# Side-chain replacements in a minibinder against a TerB family protein

Target, a TerB family tellurite resistance protein from Bacteroidaceae: MIFTGQELSAILKMAMAIAASDGHISSEETALMAIELMRFGVDEEKTKIISSKAANLDFAEACVTISKMTNEEKKYVTAYLGTIICADGKIEDSEIKTWALVTTICDLPKMSLREAIELMGKL

Starting binder, 86 residues: MSFEELVKEAIKVRKEFLSALSPLIDFQFDVLEKFGGEGLDEDETLEKASKDPDVRKEFRKVSKPFSKAVKKMLKLAIPIFKKLFN

Folding the sequences together gives this model.
């Protein structure tokens, strides 16, 4: 699975937005974002570019980019965001509701948290 | 460490983290189902459940590998943190 720089920036924007919904981005959430960028072959220099692009996107622009992805790419995005919200090892109802809202807005497929973590582990 | 080596380590740490996260999340859903009730939030339900010896035993089993995996993930990610968020 390969994403463009624009797609990675949209994904990162959405991950930051969902992670910050309670006012803080945890160290676990940030570490998982960094690990996923590295896994996609994004080095330090590209990380600065992608992070800057993500900061300059608004939520609607990121949603539009994500909504145009293939069904396989969309499944990854749903699973990734679901894993982000429970990256600290805790389940919070407010984060599950935010995740569900984002999946609806971005035309993403629904899945359970268990399915999200399982799919992430296969990739 | 070269970037290629960093990517290999990230993949390894990622697998360890996800493998440890899954049982911990399953455990919490099981606890919420068994100990949840009207008026209890997730934290209150976990607090109530923590008094059960079998729950404490199972929590120790699932939390230890998760804590180890998180420490490895954080250590690997620190240099990138400084680039992502200043």
């Amino acid at each position: 699975m390969i994403f463009t720089g624009q797609e990675l920036s949209a994904i990162l924007k959405m991950a930051m937005a969902i992670a910050a919904s309670d006012g803080h981005i945890s160290s676990e959430e940030t570490a998982l974002m960094a690990i996923e960028l590295m896994r996609f072959g994004v080095d330090e220099e590209k990380t600065k570019i992608i992070s800057s692009k993500a900061a300059n996107l608004d939520f609607a622009e990121a949603c539009v980019t994500i909504s145009k992805m293939t069904n396989e790419e969309k499944k990854y995005v749903t699973a990734y965001l679901g894993t982000i919200i429970c990256a600290d090892g805790k389940i919070e109802d407010s984060e599950i509701k935010t995740w569900a809202l984002v999946t609806t807005i971005c035309d993403l497929p629904k899945m359970s948290l268990r399915e999200a973590i399982e799919l992430m582990g296969k990739l | 460490m070269s970037f290629e080596e960093l990517v290999k380590e990230a993949i390894k740490v990622r697998k360890e983290f996800l493998s440890a996260l899954s049982p911990l999340i399953d455990f919490q859903f099981d606890v919420l189902e068994k100990f949840g009730g009207e008026g209890l939030d997730e934290d209150e339900t976990l607090e109530k459940a923590s008094k059960d010896p079998d729950v404490r035993k199972e929590f120790r089993k699932v939390s230890k590998p998760f804590s180890k995996a998180v420490k490895k993930m954080l250590k690997l990610a620190i240099p990138i943190f400084k680039k992502l968020f200043n």

The site had two main parts. Binder helix 3 lay along the target's helical stretch from Ser27 to Arg39, which presented hydrophobic Leu32, Ile35 and Met38. Binder helix 1 shared that surface and extended to the second part, around the target's Asp88–Glu92 loop and Leu113–Leu123 segment.

All structures and binding effects described here were predicted by computation, not measured. Each variant was made from, and compared with, the working design, meaning the best one up to that point.

## Leu76→Ile

Leu76, in binder helix 3, rested against target Ile35. Introducing isoleucine was predicted to raise binding, and the variant became the working design.

Ile76 kept the same partner, while neighboring Ala77 and Ile80 gained contacts with target Ile35 and Leu37, respectively. Branching closer to the backbone may have settled the helix more snugly on this hydrophobic surface.

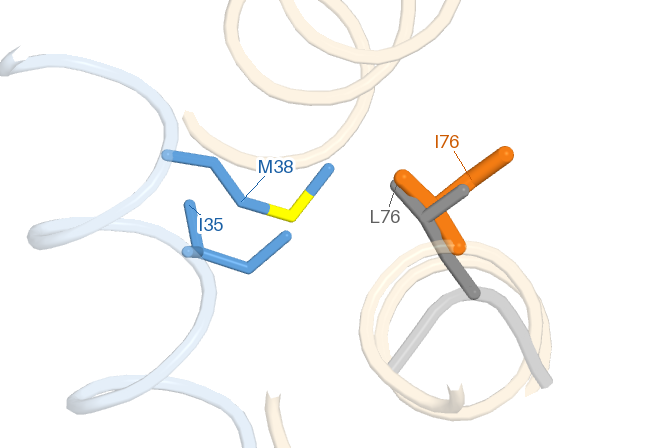
Leu76→Ile beside target Ile35 and Met38, with the old side chain gray, the new one orange and target residues blue. The close-ups each come from a single predicted structure, whose polar contacts are dashed; only those that persist from model to model count as bonds in the text.

## Arg14→Tyr

Arg14, in binder helix 1, formed a salt bridge with target Glu36 and hydrogen bonds to the target backbone at Met120 and Leu123. Tyrosine greatly decreased the predicted affinity.

The ring lay against target Leu32, Ile35, Arg39 and Met120 but made none of those polar bonds. They apparently outweighed any repulsion between arginine and the nearby target Arg39.

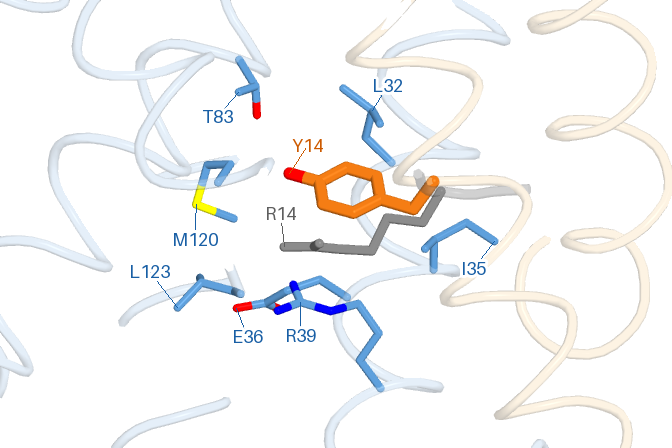
Arg14→Tyr with target Ile35, Glu36, Arg39, Met120 and Leu123.

## Ile80→Val

Ile80, in binder helix 3, contacted target Ala34, Leu37, Met38, Asp43, Glu44 and Thr47. With valine, the modelled grip neither tightened nor loosened appreciably, and Ile80 was retained.

Val80 lost only the two acidic partners, suggesting that the more hydrophobic part of this patch mattered most.

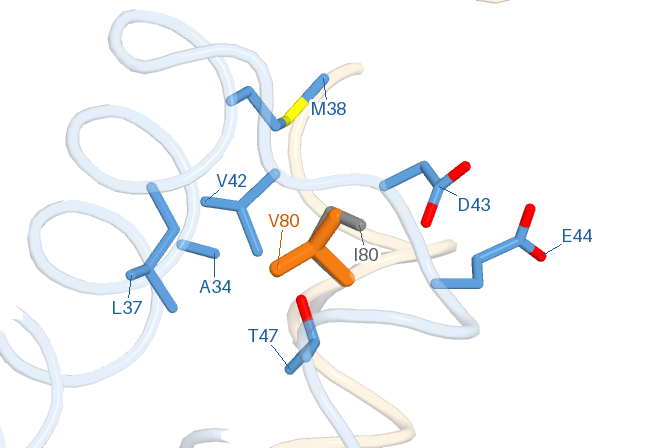
Ile80→Val among target Ala34, Leu37, Met38, Glu44 and Thr47.

## Ile25→Met/Glu42→Asn/Phe81→Tyr

In the binder, Ile25 of helix 1 touched target Cys86, Gly89, Ile91 and Ile117. Glu42 of helix 2 bonded to the backbone of target Asp93 despite their like charges, and Phe81 of helix 3 covered target Ser27, Thr30 and Ala31. Tighter binding was computed for this variant, which became the working design.

Met25 kept the same partners, Asn42 hydrogen-bonded to target Asp93, and Tyr81 added a hydrogen bond to target Ser27. Relief of charge repulsion plausibly helped, although no replacement was tested alone.

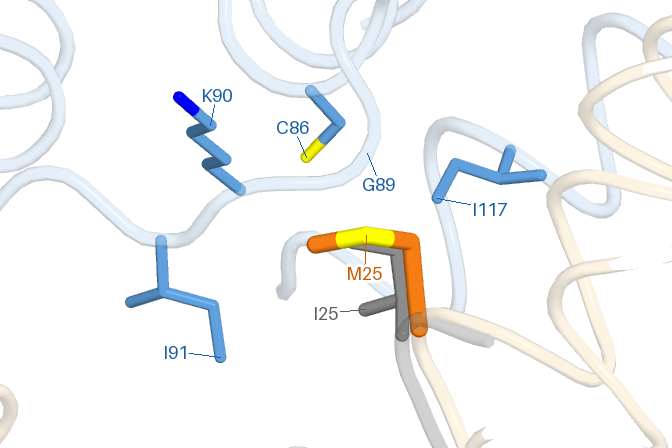
Ile25→Met with target Cys86, Gly89, Ile91 and Ile117.

## Val70→Pro/Ile76→Arg/Phe85→Val

Val70 and Ile76 of binder helix 3 met target Glu28 and Ile35, respectively, while Phe85 in the binder's tail grazed target Met16 and Ser51. The combination was predicted to weaken the interface severely.

Pro70 kept its partner, but Arg76 left target Ile35 and only brushed Met38, and Val85 scarcely reached target Thr30. Proline, which lacks a backbone NH, may have disturbed the helix, and arginine probably suited the hydrophobic surface poorly.

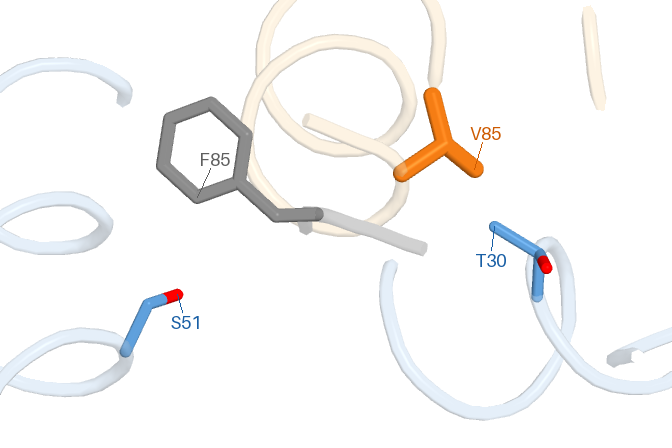
Phe85→Val near target Thr30 and Ser51.

## Phe17→Leu/Leu24→Ile/Pro79→Ala

On binder helix 1, Phe17 contacted target Leu32 and Ala87, and Leu24 met target Gly89. Pro79 of helix 3 touched target Glu44. Introducing the three replacements lowered predicted binding sharply.

The binder could not be placed reliably on the target, so no contacts were available to explain the loss.

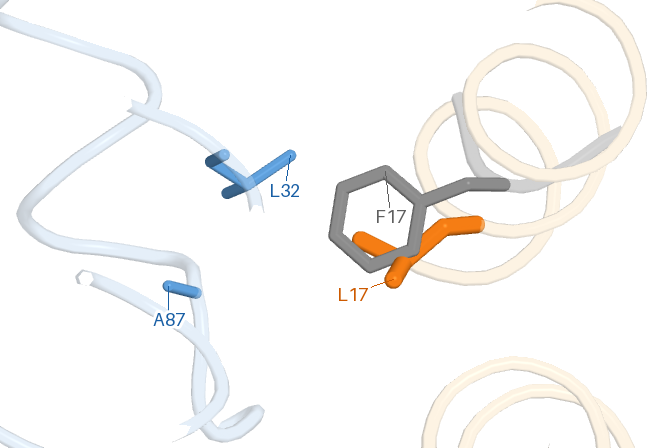
Phe17→Leu with target Leu32 and Ala87.

## Arg14→Thr

Binder Arg14 linked target Glu36 to the backbone near the target's C-terminus. The change to threonine greatly decreased the computed affinity.

Thr14 made only glancing contact with target Leu32 and Ile35. Although polar, it was uncharged and presumably too short to reach arginine's bonding partners.

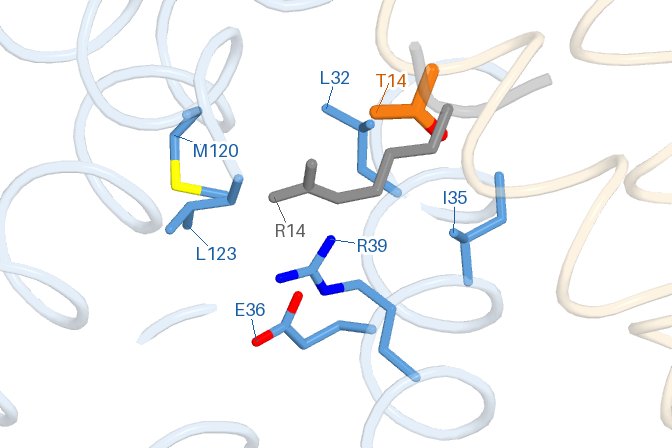
Arg14→Thr with target Leu32, Ile35, Glu36, Met120 and Leu123.

## Leu84→Met

Leu84, in the binder's tail, sat among target Leu12, Met33, Ala34, Leu37 and Thr47. The predicted grip of the methionine variant was about the same, and Leu84 stayed.

Met84 kept target Met33, Ala34 and Leu37 and added Thr30, so another flexible hydrophobic residue seemed sufficient. Binder Tyr81 lost its hydrogen bond to target Ser27 at no evident cost.

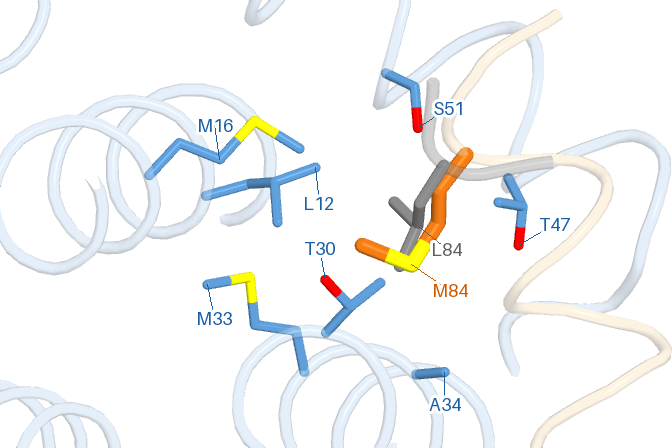
Leu84→Met among target Leu12, Thr30, Met33, Ala34 and Thr47.

## Leu6→Lys

Leu6, early in binder helix 1, leaned on target Met38. Essentially unaltered binding was computed for lysine, which was not carried forward.

Lys6 hardly reached that methionine, and binder Ala10 and Ile76 lost contact with target Ile35. Position 6 was probably peripheral enough for the charge to face solvent.

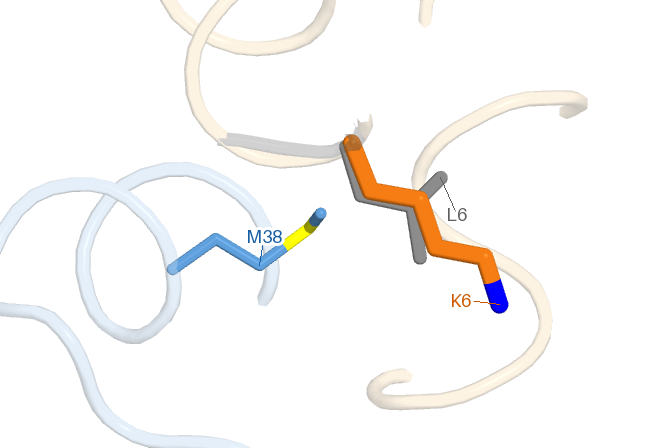
Leu6→Lys beside target Met38.

## Phe85→Leu

Binder Phe85 had only marginal contact with target Met16 and Ser51. Leucine left the modelled interface about as strong, and the working design was unchanged.

Leu85 merely skimmed target Thr30, consistent with a tail position that contributed little.

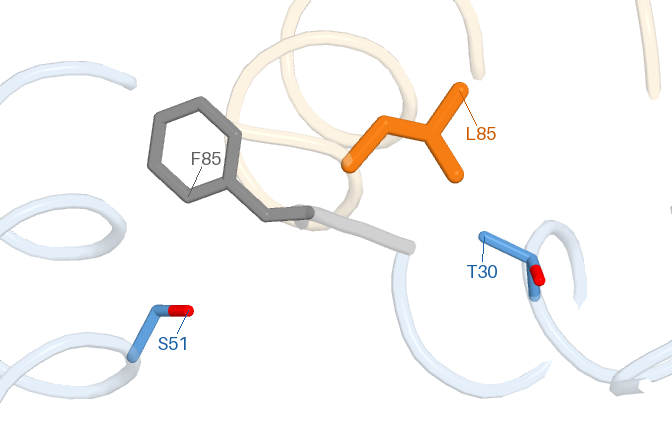
Phe85→Leu near target Thr30 and Ser51.

## Phe29→Arg/Met73→Phe/Ile80→Leu

Phe29 of binder helix 1 lay against target Ile91, Leu113 and Arg114. On helix 3, Met73 covered target Ala31, Leu32 and Ile35, and Ile80 filled the patch around target Leu37. Introducing these replacements was predicted to lower binding greatly.

Phe73 kept its partners, but Arg29 only grazed target Ile91, and Leu80 retained just target Met38. Lost packing at either position could have been responsible, as could a positive charge near target Arg114.

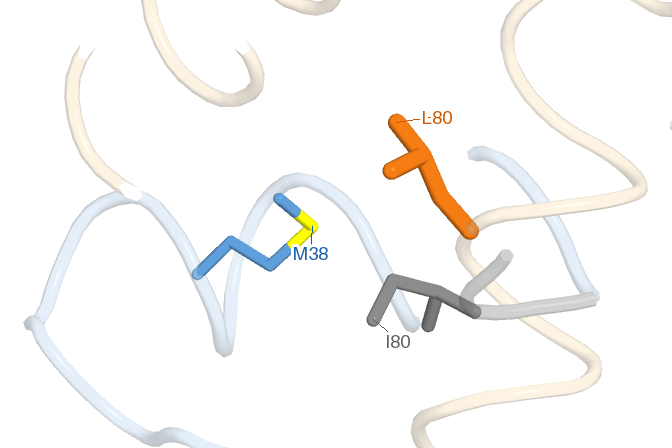
Ile80→Leu beside target Met38, with the old binder laid onto the new pose.

## Arg14→Trp/Phe66→Arg/Leu74→Phe

Binder Arg14 paired with target Glu36. On helix 3, Phe66 rested on target Asp88 and Gly89, and Leu74 on target Ser27 and Ala31. Together, the changes decreased the expected affinity by a large margin.

Trp14 kept a hydrogen bond to the backbone of target Met120 but lost the bonds to Glu36 and Leu123. Arg66 gained a salt bridge with target Glu28, and Phe74 kept its partners. Given the single replacements at position 14, losing Arg14 was a likely cause.

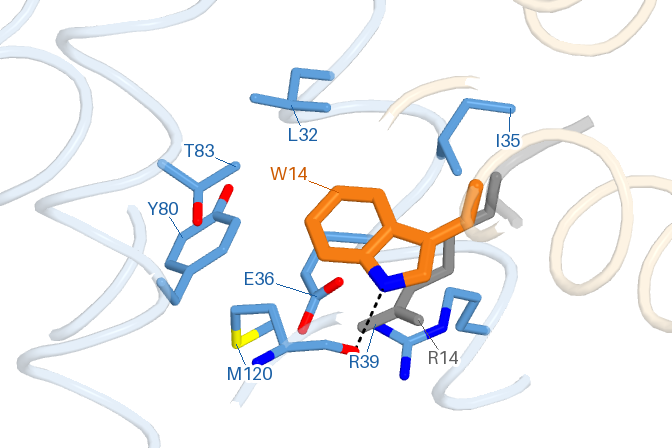
Arg14→Trp with target Leu32, Ile35, Glu36, Arg39, Tyr80 and Met120.

## Phe3→Glu/Phe66→Arg/Leu84→Ile

Phe3, at the start of binder helix 1, covered target Met38 and Gly41–Asp43. Binder Phe66 met target Asp88 and Gly89, and binder Leu84 occupied the patch around target Ala34. The variant's predicted grip loosened.

Glu3 kept only a faint contact with target Gly41. Arg66 bonded to the backbone of target Ala87 but left Gly89, and Ile84 lost target Leu12 and Thr47. Reduced packing probably contributed, though it could not be traced to one position.

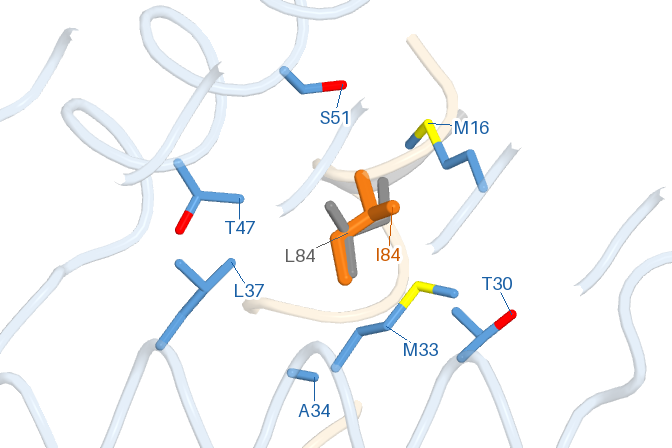
Leu84→Ile among target Met33, Ala34, Leu37, Thr47 and Ser51.

## Leu21→Val/Phe29→Tyr/Asp43→His

On binder helix 1, Leu21 touched target Cys86 and Ile117, and Phe29 touched target Ile91, Leu113 and Arg114. Binder Asp43, in helix 2, lay near the like-charged target Glu92. Weaker binding was computed for the combination.

Val21 kept both partners, His43 made no steady contact, and Tyr29 lost target Arg114, as did binder Asp30, which had formed a salt bridge with it. These losses may have outweighed any relief of repulsion.

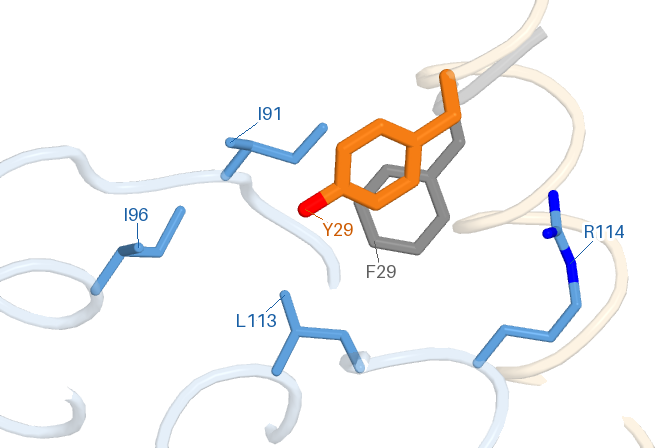
Phe29→Tyr with target Ile91, Leu113 and Arg114.

## Arg14→Trp/Phe29→Trp/Lys83→Tyr

Binder Arg14 held target Glu36, binder Phe29 sat by target Leu113, and Lys83 of helix 3 lay along target Glu44, Thr47 and Lys48. The three aromatic replacements were predicted to weaken the interface greatly.

Trp14 made none of arginine's polar bonds, Trp29 kept its partners, and Tyr83 retained only target Glu44. The result again fitted a need for Arg14 without isolating it.

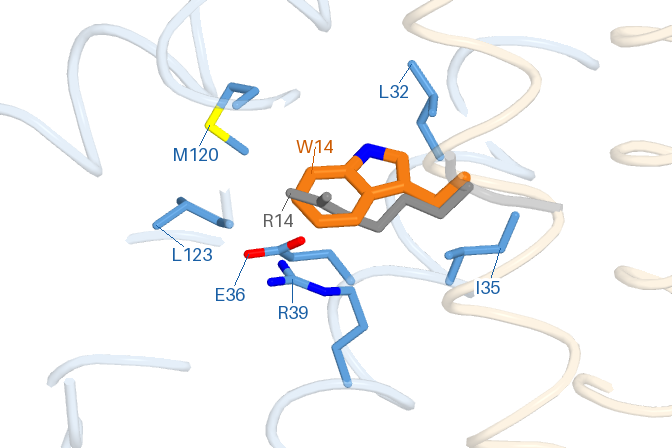
Arg14→Trp with target Ile35, Glu36, Arg39, Met120 and Leu123.

## Phe17→Leu

Binder Phe17 spanned target Leu32 and Ala87. Introducing leucine alone lowered predicted binding, though less than the earlier triple replacement containing it.

Leu17 lost target Ala87 and scarcely met Leu32. Bridging the two apparently required the ring's reach as well as its hydrophobicity.

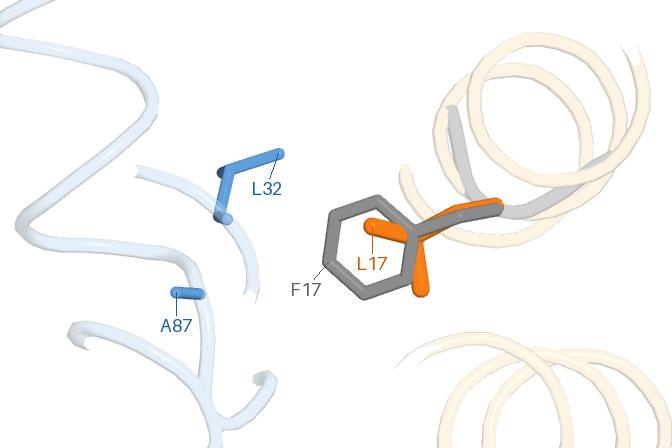
Phe17→Leu with target Leu32 and Ala87.

## Leu18→Arg

Leu18, in binder helix 1, lay on target Met120 and Gly121. Arginine decreased the modelled affinity sharply.

Arg18 kept both contacts and gained a salt bridge with target Glu36, but binder Phe3 lost target Gly41 and Val42, and binder Leu6 lost target Met38. A second arginine one turn from Arg14 may have competed for the same carboxylate and shifted the helix.

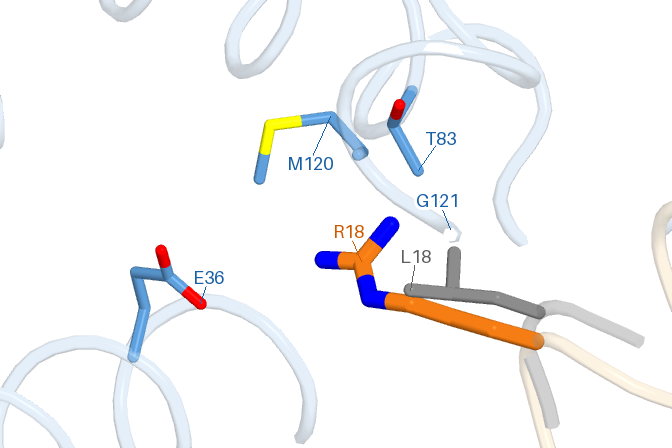
Leu18→Arg with target Glu36, Met120 and Gly121.

## The final design and what the target favored

The best design carried Ile25→Met/Glu42→Asn/Leu76→Ile/Phe81→Tyr. It was predicted to bind better than the starting binder, with a confidently modelled interface.

Final binder: MSFEELVKEAIKVRKEFLSALSPLMDFQFDVLEKFGGEGLDNDETLEKASKDPDVRKEFRKVSKPFSKAVKKMLKIAIPIYKKLFN

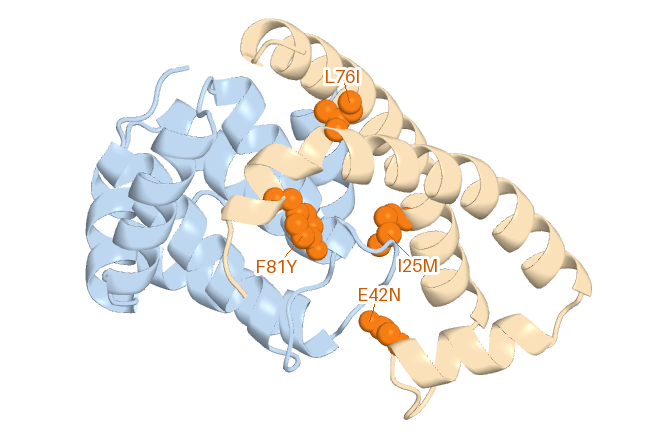
The final complex, with the target pale blue, the binder pale orange and side chains differing from the start as orange spheres.

The predictions most clearly favored three residues on binder helix 1: arginine at 14 to join target Glu36 to the Met120 and Leu123 backbone, phenylalanine at 17 to span target Leu32 and Ala87, and hydrophobic leucine at 18 against target Met120. On helix 3, they favored β-branched hydrophobic residues, with isoleucine at 76 and isoleucine or valine at 80. Binder Met25, Asn42 and Tyr81 were favored as a set, and support for phenylalanine at 3, 29 and 66 came only from combined replacements.

Binder positions 6, 84 and 85 tolerated lysine, methionine and leucine, respectively. The predictions argued against replacing Arg14, shortening Phe17 or adding arginine at 18 and, less directly, against proline at 70 or charges on the hydrophobic contacts at 3, 29 and 76.